An aspartate in a loop of the bacterial transcription elongation factor GreA sits in the middle of this binding site, with more acidic residues and a hydrophobic patch nearby. The binder is a nanobody. Its structures and binding effects, however believable, are computed rather than measured.

Target: MASTHELSQAAHDRLSTELNDLTSRGRLEIAEKIEAARELGDLKENGDYHAAKDEQGKMEARIGQIAGILEDAVVVGSDGPSDVVRTGVSVSLRYEDDDEVDRYLYGSIEEQGGDLDVVSPTSPLGETLAGKRVGDTVSFTAPNGNEINVKIVAIDG

Starting nanobody: QVQLQESGGGLVQPGGSLRLSCIASGRTFSTYAMGWFRQVPGKERTFVSGINVSGSRTYYVNSVKGRFTISRDRAKNTVYLQMNSLKPEDTAVYYCAAGGYVFELYYWGQGTQVTVSS

The predicted pose of the binder on its target:
């Protein structure tokens, strides 16, 4: 069933760097914030202490997320033309009622870094695009419940 | 690592206007797609509006089309929701959200209250 995290080398390197930073500098920094909030706010800087604890929780969740991704990651380097939508390509889509074409990077949100929106393979739209070809029409359900139809007009590596 | 902070909510009379702002901060390597959702007590959050990474595409739920305008300032990592011709039915907590594209948002703000009442 699947669940290899396909990443570019650049995304893998960024995740590795982020994990190292969070597990070293990040943990120390948040521990200092918690200590400072406790020492300065014993008369109820509850907001500062709770904010620091919330930040810690978000950081530890991110650490776990990255570690899980990297444990199962496969670095993919294909940057040539492709006949089908797969991780690493850009796809150009035309929405049913629109003459304009929108371009997306197909891949993990961890590839976010440019001017393109990123459609993940696990999103409603992304699941319908996997393996499709130029000329195919797919549909997905938007958050408001509407079915949206799109046509694949180009795939670029 | 993305933190979102909304502002601009408040009390306004029917027919009035408010402008919501959401500032994205924290360690980030990119500009995200952004959106606004709203929640009435006892109900689930519902989509209001979204804007893609470049700002070239905007999305609205039908009930706010023509009244609300989403925009962004990428240099300030800020998204705005201009809300005109407000109705009592627009009363809700408004949440800012961010993610890869407008229909896959991962990060959420704490919300800002908008109340439309005579």

That aspartate is D117. Numbering runs sequentially along each chain, without an antibody scheme. Every replacement is in the binder, and each mutant is compared with its parent, the best design so far.

## Charge and size in CDR1

Binder R27 grazes target E18, and Y32 rests against target Q112. What does R27->E/Y32->G do?

The score is about level, so the parent stays. E27 lies near the like charge of E18, and binder E104 loses its hydrogen bond to target S120. A new bond from the binder's G100 backbone to Q112 may compensate.

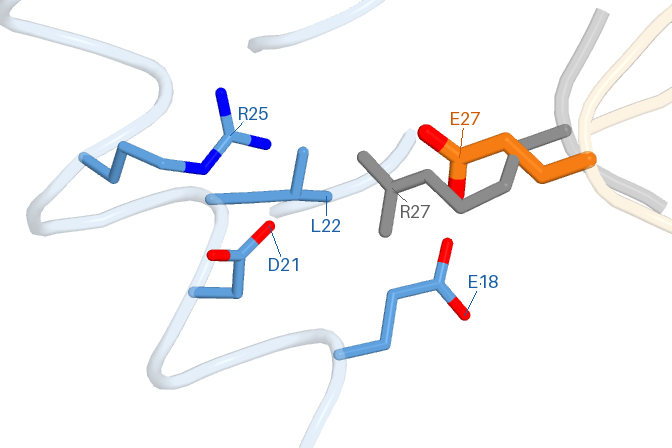
R27->E near target E18 and R25, with the old side chain gray, the new one orange and the target blue. Each close-up shows one of several predicted models, with close polar atoms joined by dashes; the text counts only contacts that most of the models share.

## A hydroxyl and a ring

Binder Y101 lies against target D117, V119 and L125 and hydrogen-bonds to S123. F103 covers the target's hydrophobic F140, A142, P143 and I148, while E104 bonds to S120 and S54 brushes D115. How does S54->T/Y101->F/F103->P/E104->D fare?

It is far inferior by the score and cannot be placed reliably on the target. Losing both a hydroxyl and a large hydrophobic ring may be responsible.

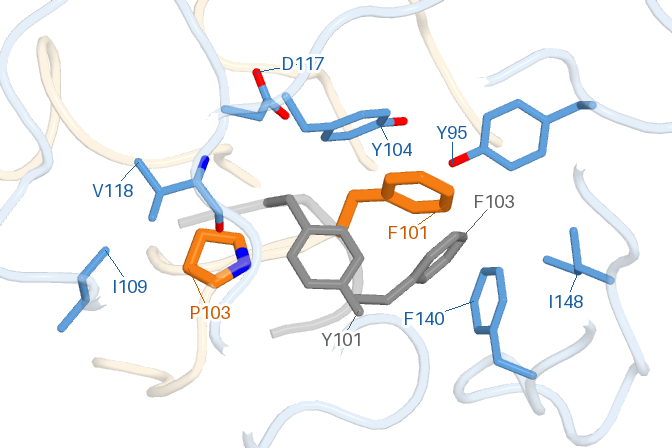
Y101->F/F103->P laid onto the parent's pose, near target D117, F140 and I148.

## Tyrosines and positive charges

Binder N52 skims target D117, Y106 leans on I109, F103 covers the hydrophobic patch and E104 bonds to S120. Does N52->R/F103->Y/E104->Y/Y106->K suit them?

The calculation strongly disfavors it and finds no dependable pose. Positive charge may be of little use, even at an acidic site, when a lysine replaces a ring facing isoleucine.

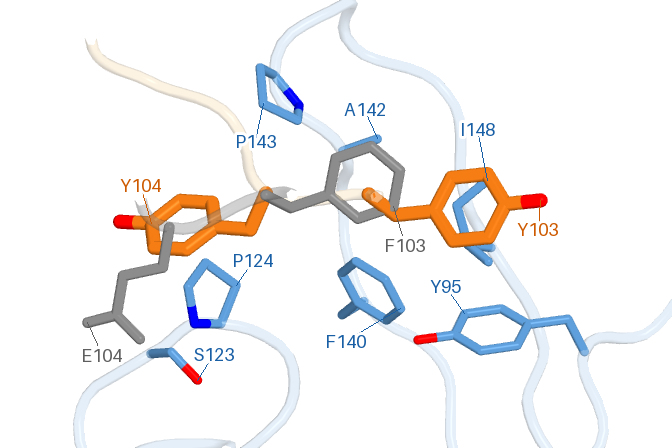
F103->Y/E104->Y near target S123, F140 and P143.

## Isoleucines in CDR3

Binder Y101, F103 and Y106 meet target L125, F140 and I109 respectively, and R27 grazes E18. What follows from R27->H/Y101->I/F103->I/Y106->F?

This is expected to hurt greatly, and the binding geometry is unresolved. Branched isoleucines may fit poorly where flat rings lay, though no single replacement is isolated.

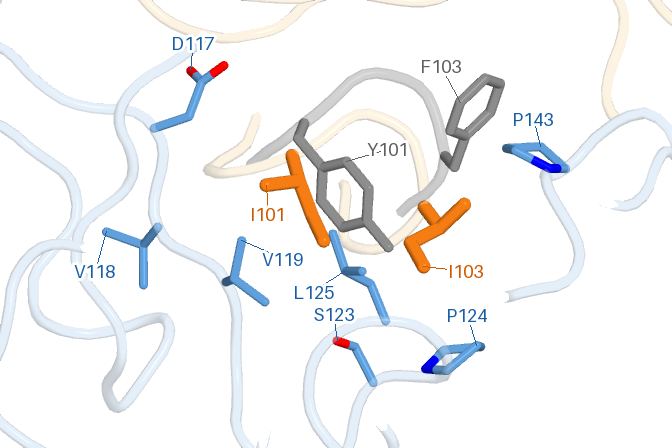
Y101->I/F103->I near target D117, L125 and P143.

## Across the three loops

Binder T31 makes a backbone hydrogen bond to target Q112, and V53 lies along D115, L116 and D117. V102 hardly reaches D117, and E104 bonds to S120. What about T31->S/V53->L/V102->P/E104->D?

This mutant is superior by the score and becomes the parent. P102 now sits against target L125 and F140, S31 adds a bond to the G114 backbone, and L53 keeps valine's contacts. Binder N52 gains a bond to D117, while F47 and Y59 reach target N144 and A142. These gains plausibly outweigh the losses, which include the bonds from binder E104 to S120 and G100 to V118.

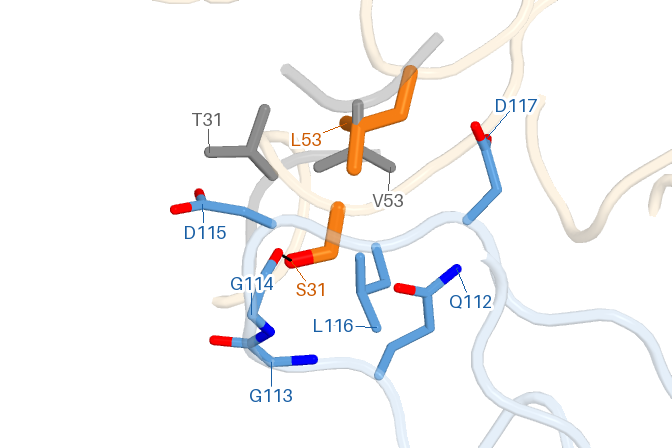
V53->L/T31->S beside the target stretch from Q112 to D117.

## Positions 28 and 54

Binder T28 has no lasting contact, and S54 only skims target D117. Does T28->D/S54->T matter?

It does: the calculation disfavors it. Neither new residue holds a contact, and binder Y59 loses target I148. The local contacts offer no clear explanation.

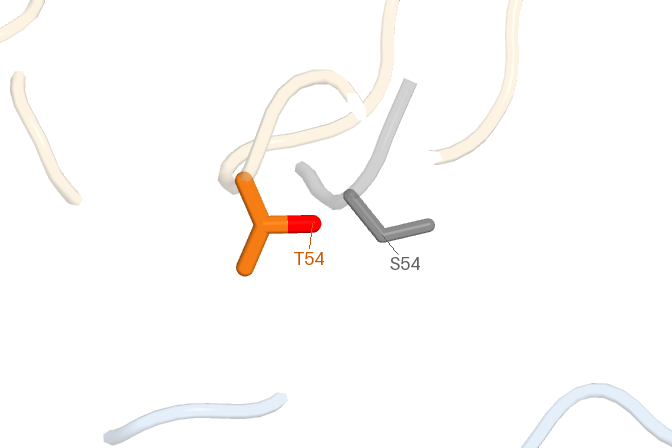
S54->T, with no target residue close enough to draw.

## Rings in CDR2

Binder N52 and L53 bond to target D117, and R57 forms salt bridges with target D98 and D102. Y101 now bonds to target Y95 and the V118 backbone, and lies against target Y104, D117 and L125. How does N52->Y/L53->W/R57->Y/Y101->M compare?

By the score it is far inferior, with no trustworthy pose. Lost salt bridges and crowding near D117 are plausible causes.

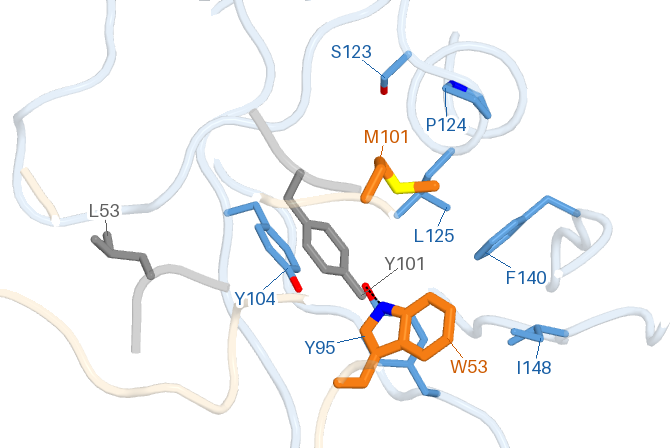
Y101->M/L53->W with target Y95, Y104, L125 and F140.

## Glutamine at 101

Binder S54 lightly touches target D117, while Y101 spans target Y95 to L125. What happens with S54->Y/Y101->Q?

The pair is expected to hurt badly, and no reliable complex emerges. Either the added bulk or the flexible amide could be at fault.

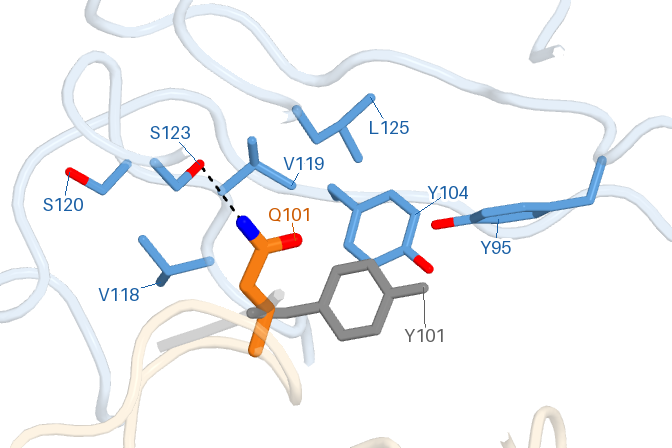
Y101->Q among target Y95, Y104, V118 and L125.

## Moving a positive charge

Binder Y32 rests on target I109 and Q112, G100 brushes V118, R57 pairs with acids, and Y101 adjoins D117. Where does Y32->S/R57->L/G100->A/Y101->K lead?

It is heavily disfavored by the calculation, and its placement is uncertain. A lysine near D117 probably cannot repay the loss of two rings and the arginine's salt bridges.

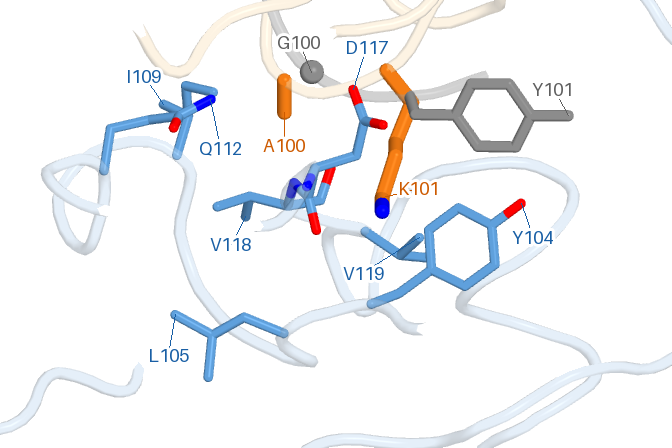
Y101->K/G100->A laid onto the parent's pose, near target I109, D117 and V118.

## Arginine at 101

Binder S31 bonds to target Q112 and G114, and Y101 lies against D117. How is S31->L/Y101->R received?

It proves far inferior by the score, without a settled pose. Arginine could pair with aspartate, but may suit the neighboring target L125 poorly, and leucine removes a bonding hydroxyl.

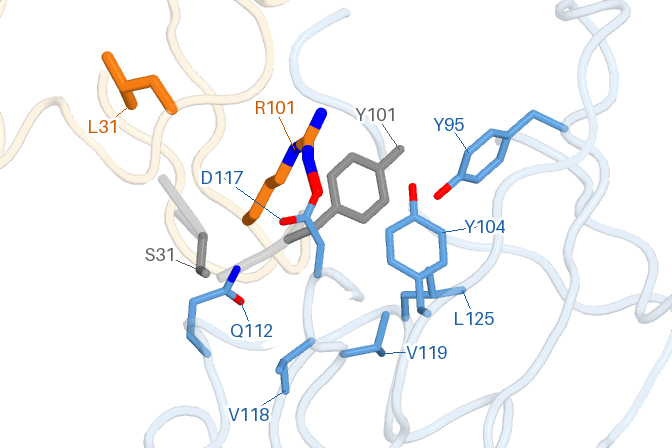
Y101->R/S31->L with target Q112, D117 and L125.

## Two tyrosines

Binder Y101 sits among target Y95, Y104 and L125, whereas Y107 just reaches R62. What does Y101->V/Y107->A bring?

The calculation disfavors it sharply and leaves the pose unresolved. Since Y107 touched so little, the change at 101 is the likelier cause.

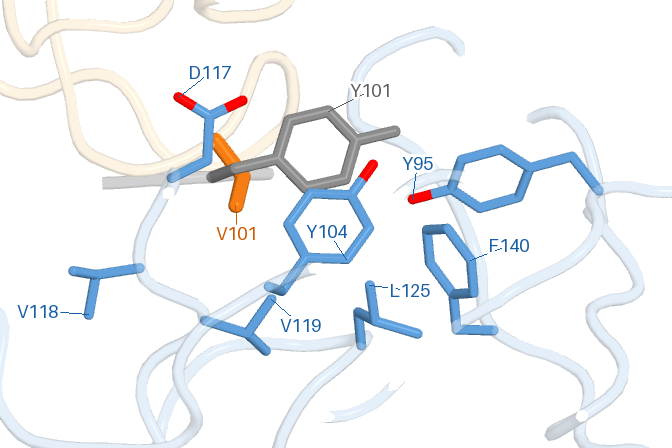
Y101->V among target Y95, Y104, D117 and L125.

## Around the hydrophobic patch

Binder Y59 covers target A142 and I148, and P102 meets L125 and F140. S56 bonds to target D102, and Y32 rests on I109 and Q112. What is the effect of Y32->F/S56->L/Y59->D/P102->L?

It is expected to hurt. F32 and L102 keep the old contacts, with L102 adding target P143. However, L56 loses its partner, D59 leaves the patch to bond with target N144, and binder Y60 loses its own bond there. Positions 56 and 59 therefore seem the likelier culprits.

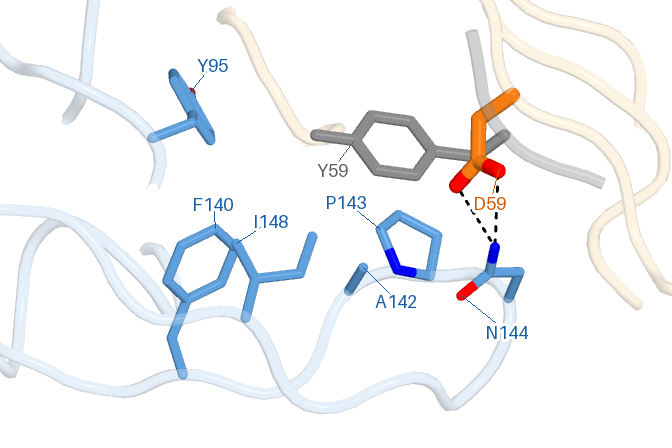
Y59->D near target A142, N144 and I148.

## Polar side chains in two loops

Binder L53 lines target D115 to D117, and F103 touches P143. G99 skims I109 and Q112, and D104 skims S120 and S123. How does L53->T/G99->R/F103->S/D104->S do?

The mutant is far inferior by the score and has no credible pose. It sheds hydrophobic surface, and arginine may not fit where glycine did.

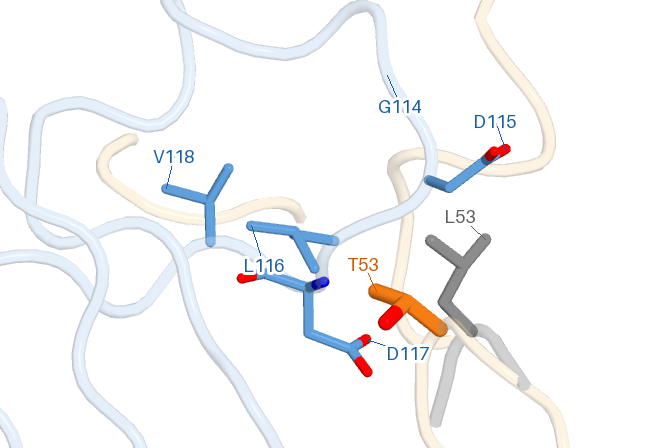
L53->T laid onto the parent's pose, beside target D115, L116 and D117.

## Serine at 101

Binder F29 has no stable contact, L53 lines the target's D117 loop, Y101 bonds to target Y95 and V118, and P102 meets L125 and F140. What comes of F29->A/L53->V/Y101->S/P102->V?

The calculation rates it about equal, and the parent is kept. V53 holds the same contacts, S101 touches D117, and V102 makes only glancing ones. Binder G100 regains its backbone bond to V118 and F103 reaches L125, although N52 and Y59 lose contacts. This rearrangement may offset the missing ring, so tyrosine at 101 is not essential in every setting.

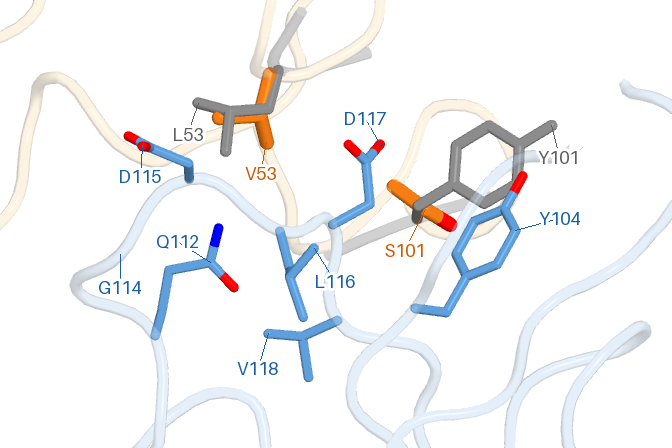
Y101->S/L53->V near target Y104, D115, D117 and V118.

## Threonines in CDR2

Binder N52 hydrogen-bonds to target D117, which S54 grazes. What does N52->T/S54->T change?

It is favored by the calculation and becomes the parent. T52 rests against D117 without the hydrogen bond, T54 brushes D115 and D117, and binder Y101 gains target F140. The threonines may seat the loops better. S54->T was disfavored alongside T28->D, so its own contribution is unclear.

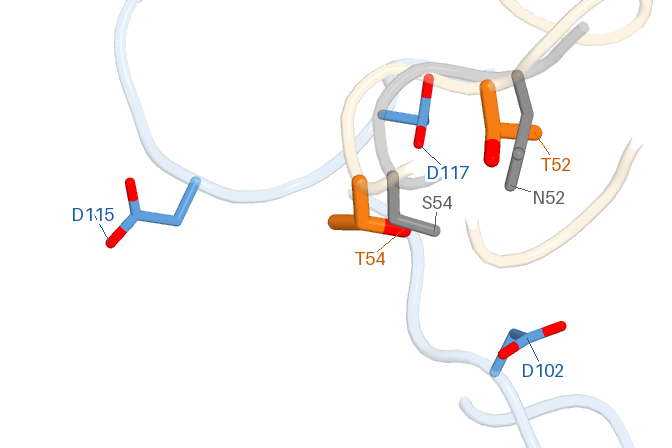
N52->T/S54->T near target D102, D115 and D117.

## Opposite charges

Binder S31 bonds through its backbone to target Q112, and Y101 touches target Y104, D117, V119, L125 and F140. How does S31->K/Y101->D turn out?

It is expected to hurt severely, and no pose is dependable. Repulsion between the new aspartate and D117 is a reasonable guess.

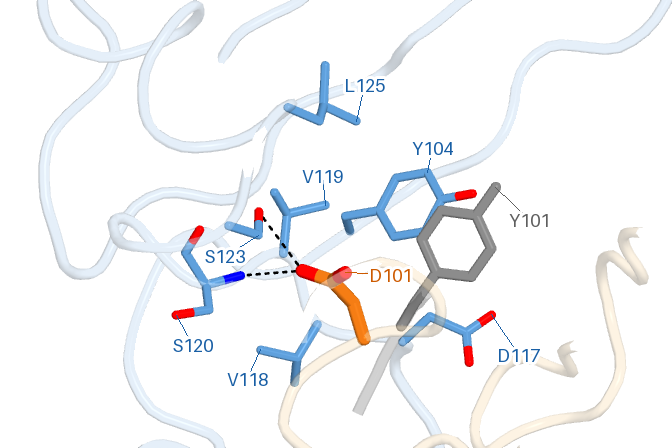
Y101->D near target Y104, D117 and L125.

## Facing the acidic residues

Binder S56 bonds to target D102, and R57 pairs with target D98, E100 and D102. L53 and Y101 both touch D117. What of L53->H/S56->K/R57->W/Y101->L?

The calculation strongly disfavors it and cannot place it with confidence. Lysine probably fails to replace the arginine's salt bridges, though the other replacements may contribute.

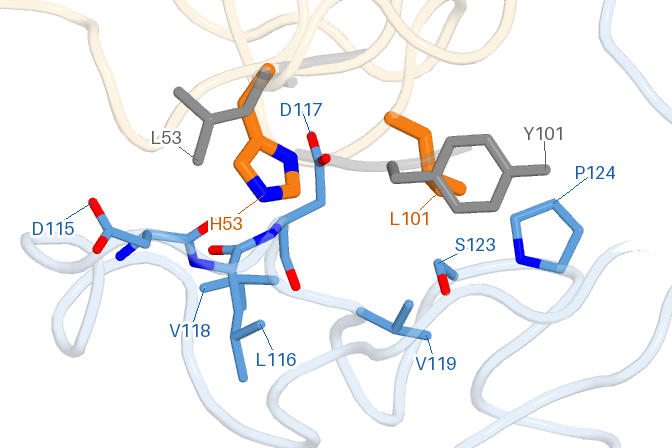
Y101->L/L53->H laid onto the parent's pose, near target D115, D117 and V119.

## What GreA asks of a binder

The best design carries T31->S/N52->T/V53->L/S54->T/V102->P/E104->D. It is superior to the start by the score, and its predicted interface is moderately confident.

Final nanobody: QVQLQESGGGLVQPGGSLRLSCIASGRTFSSYAMGWFRQVPGKERTFVSGITLTGSRTYYVNSVKGRFTISRDRAKNTVYLQMNSLKPEDTAVYYCAAGGYPFDLYYWGQGTQVTVSS

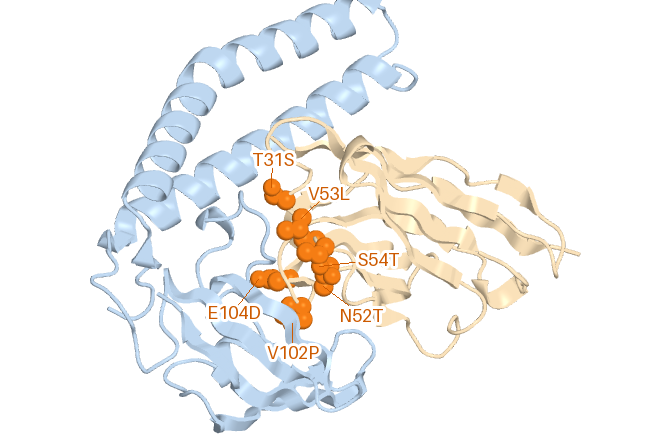
The final complex, with the target pale blue, the binder pale orange and side chains that differ from the start as orange spheres.

The predictions favor a binder that surrounds target D117 with a compact threonine at 52, leucine or valine at 53, and tyrosine at 101, which also bonds to target Y95 and V118. They favor meeting the target's acids with arginines at 57 and 74 and a serine at 56. Binder F47, Y59, P102 and F103 supply rings for the hydrophobic surface around target L125, F140, P143 and I148, while S31 and Y32 hold target Q112.

The predictions argue against crowding CDR2 with large rings, removing R57, or putting small polar residues at 59 or 103. Every mutant that replaces Y101 is strongly disfavored except the one with serine. Because all replacements come in groups, each of these preferences remains an inference.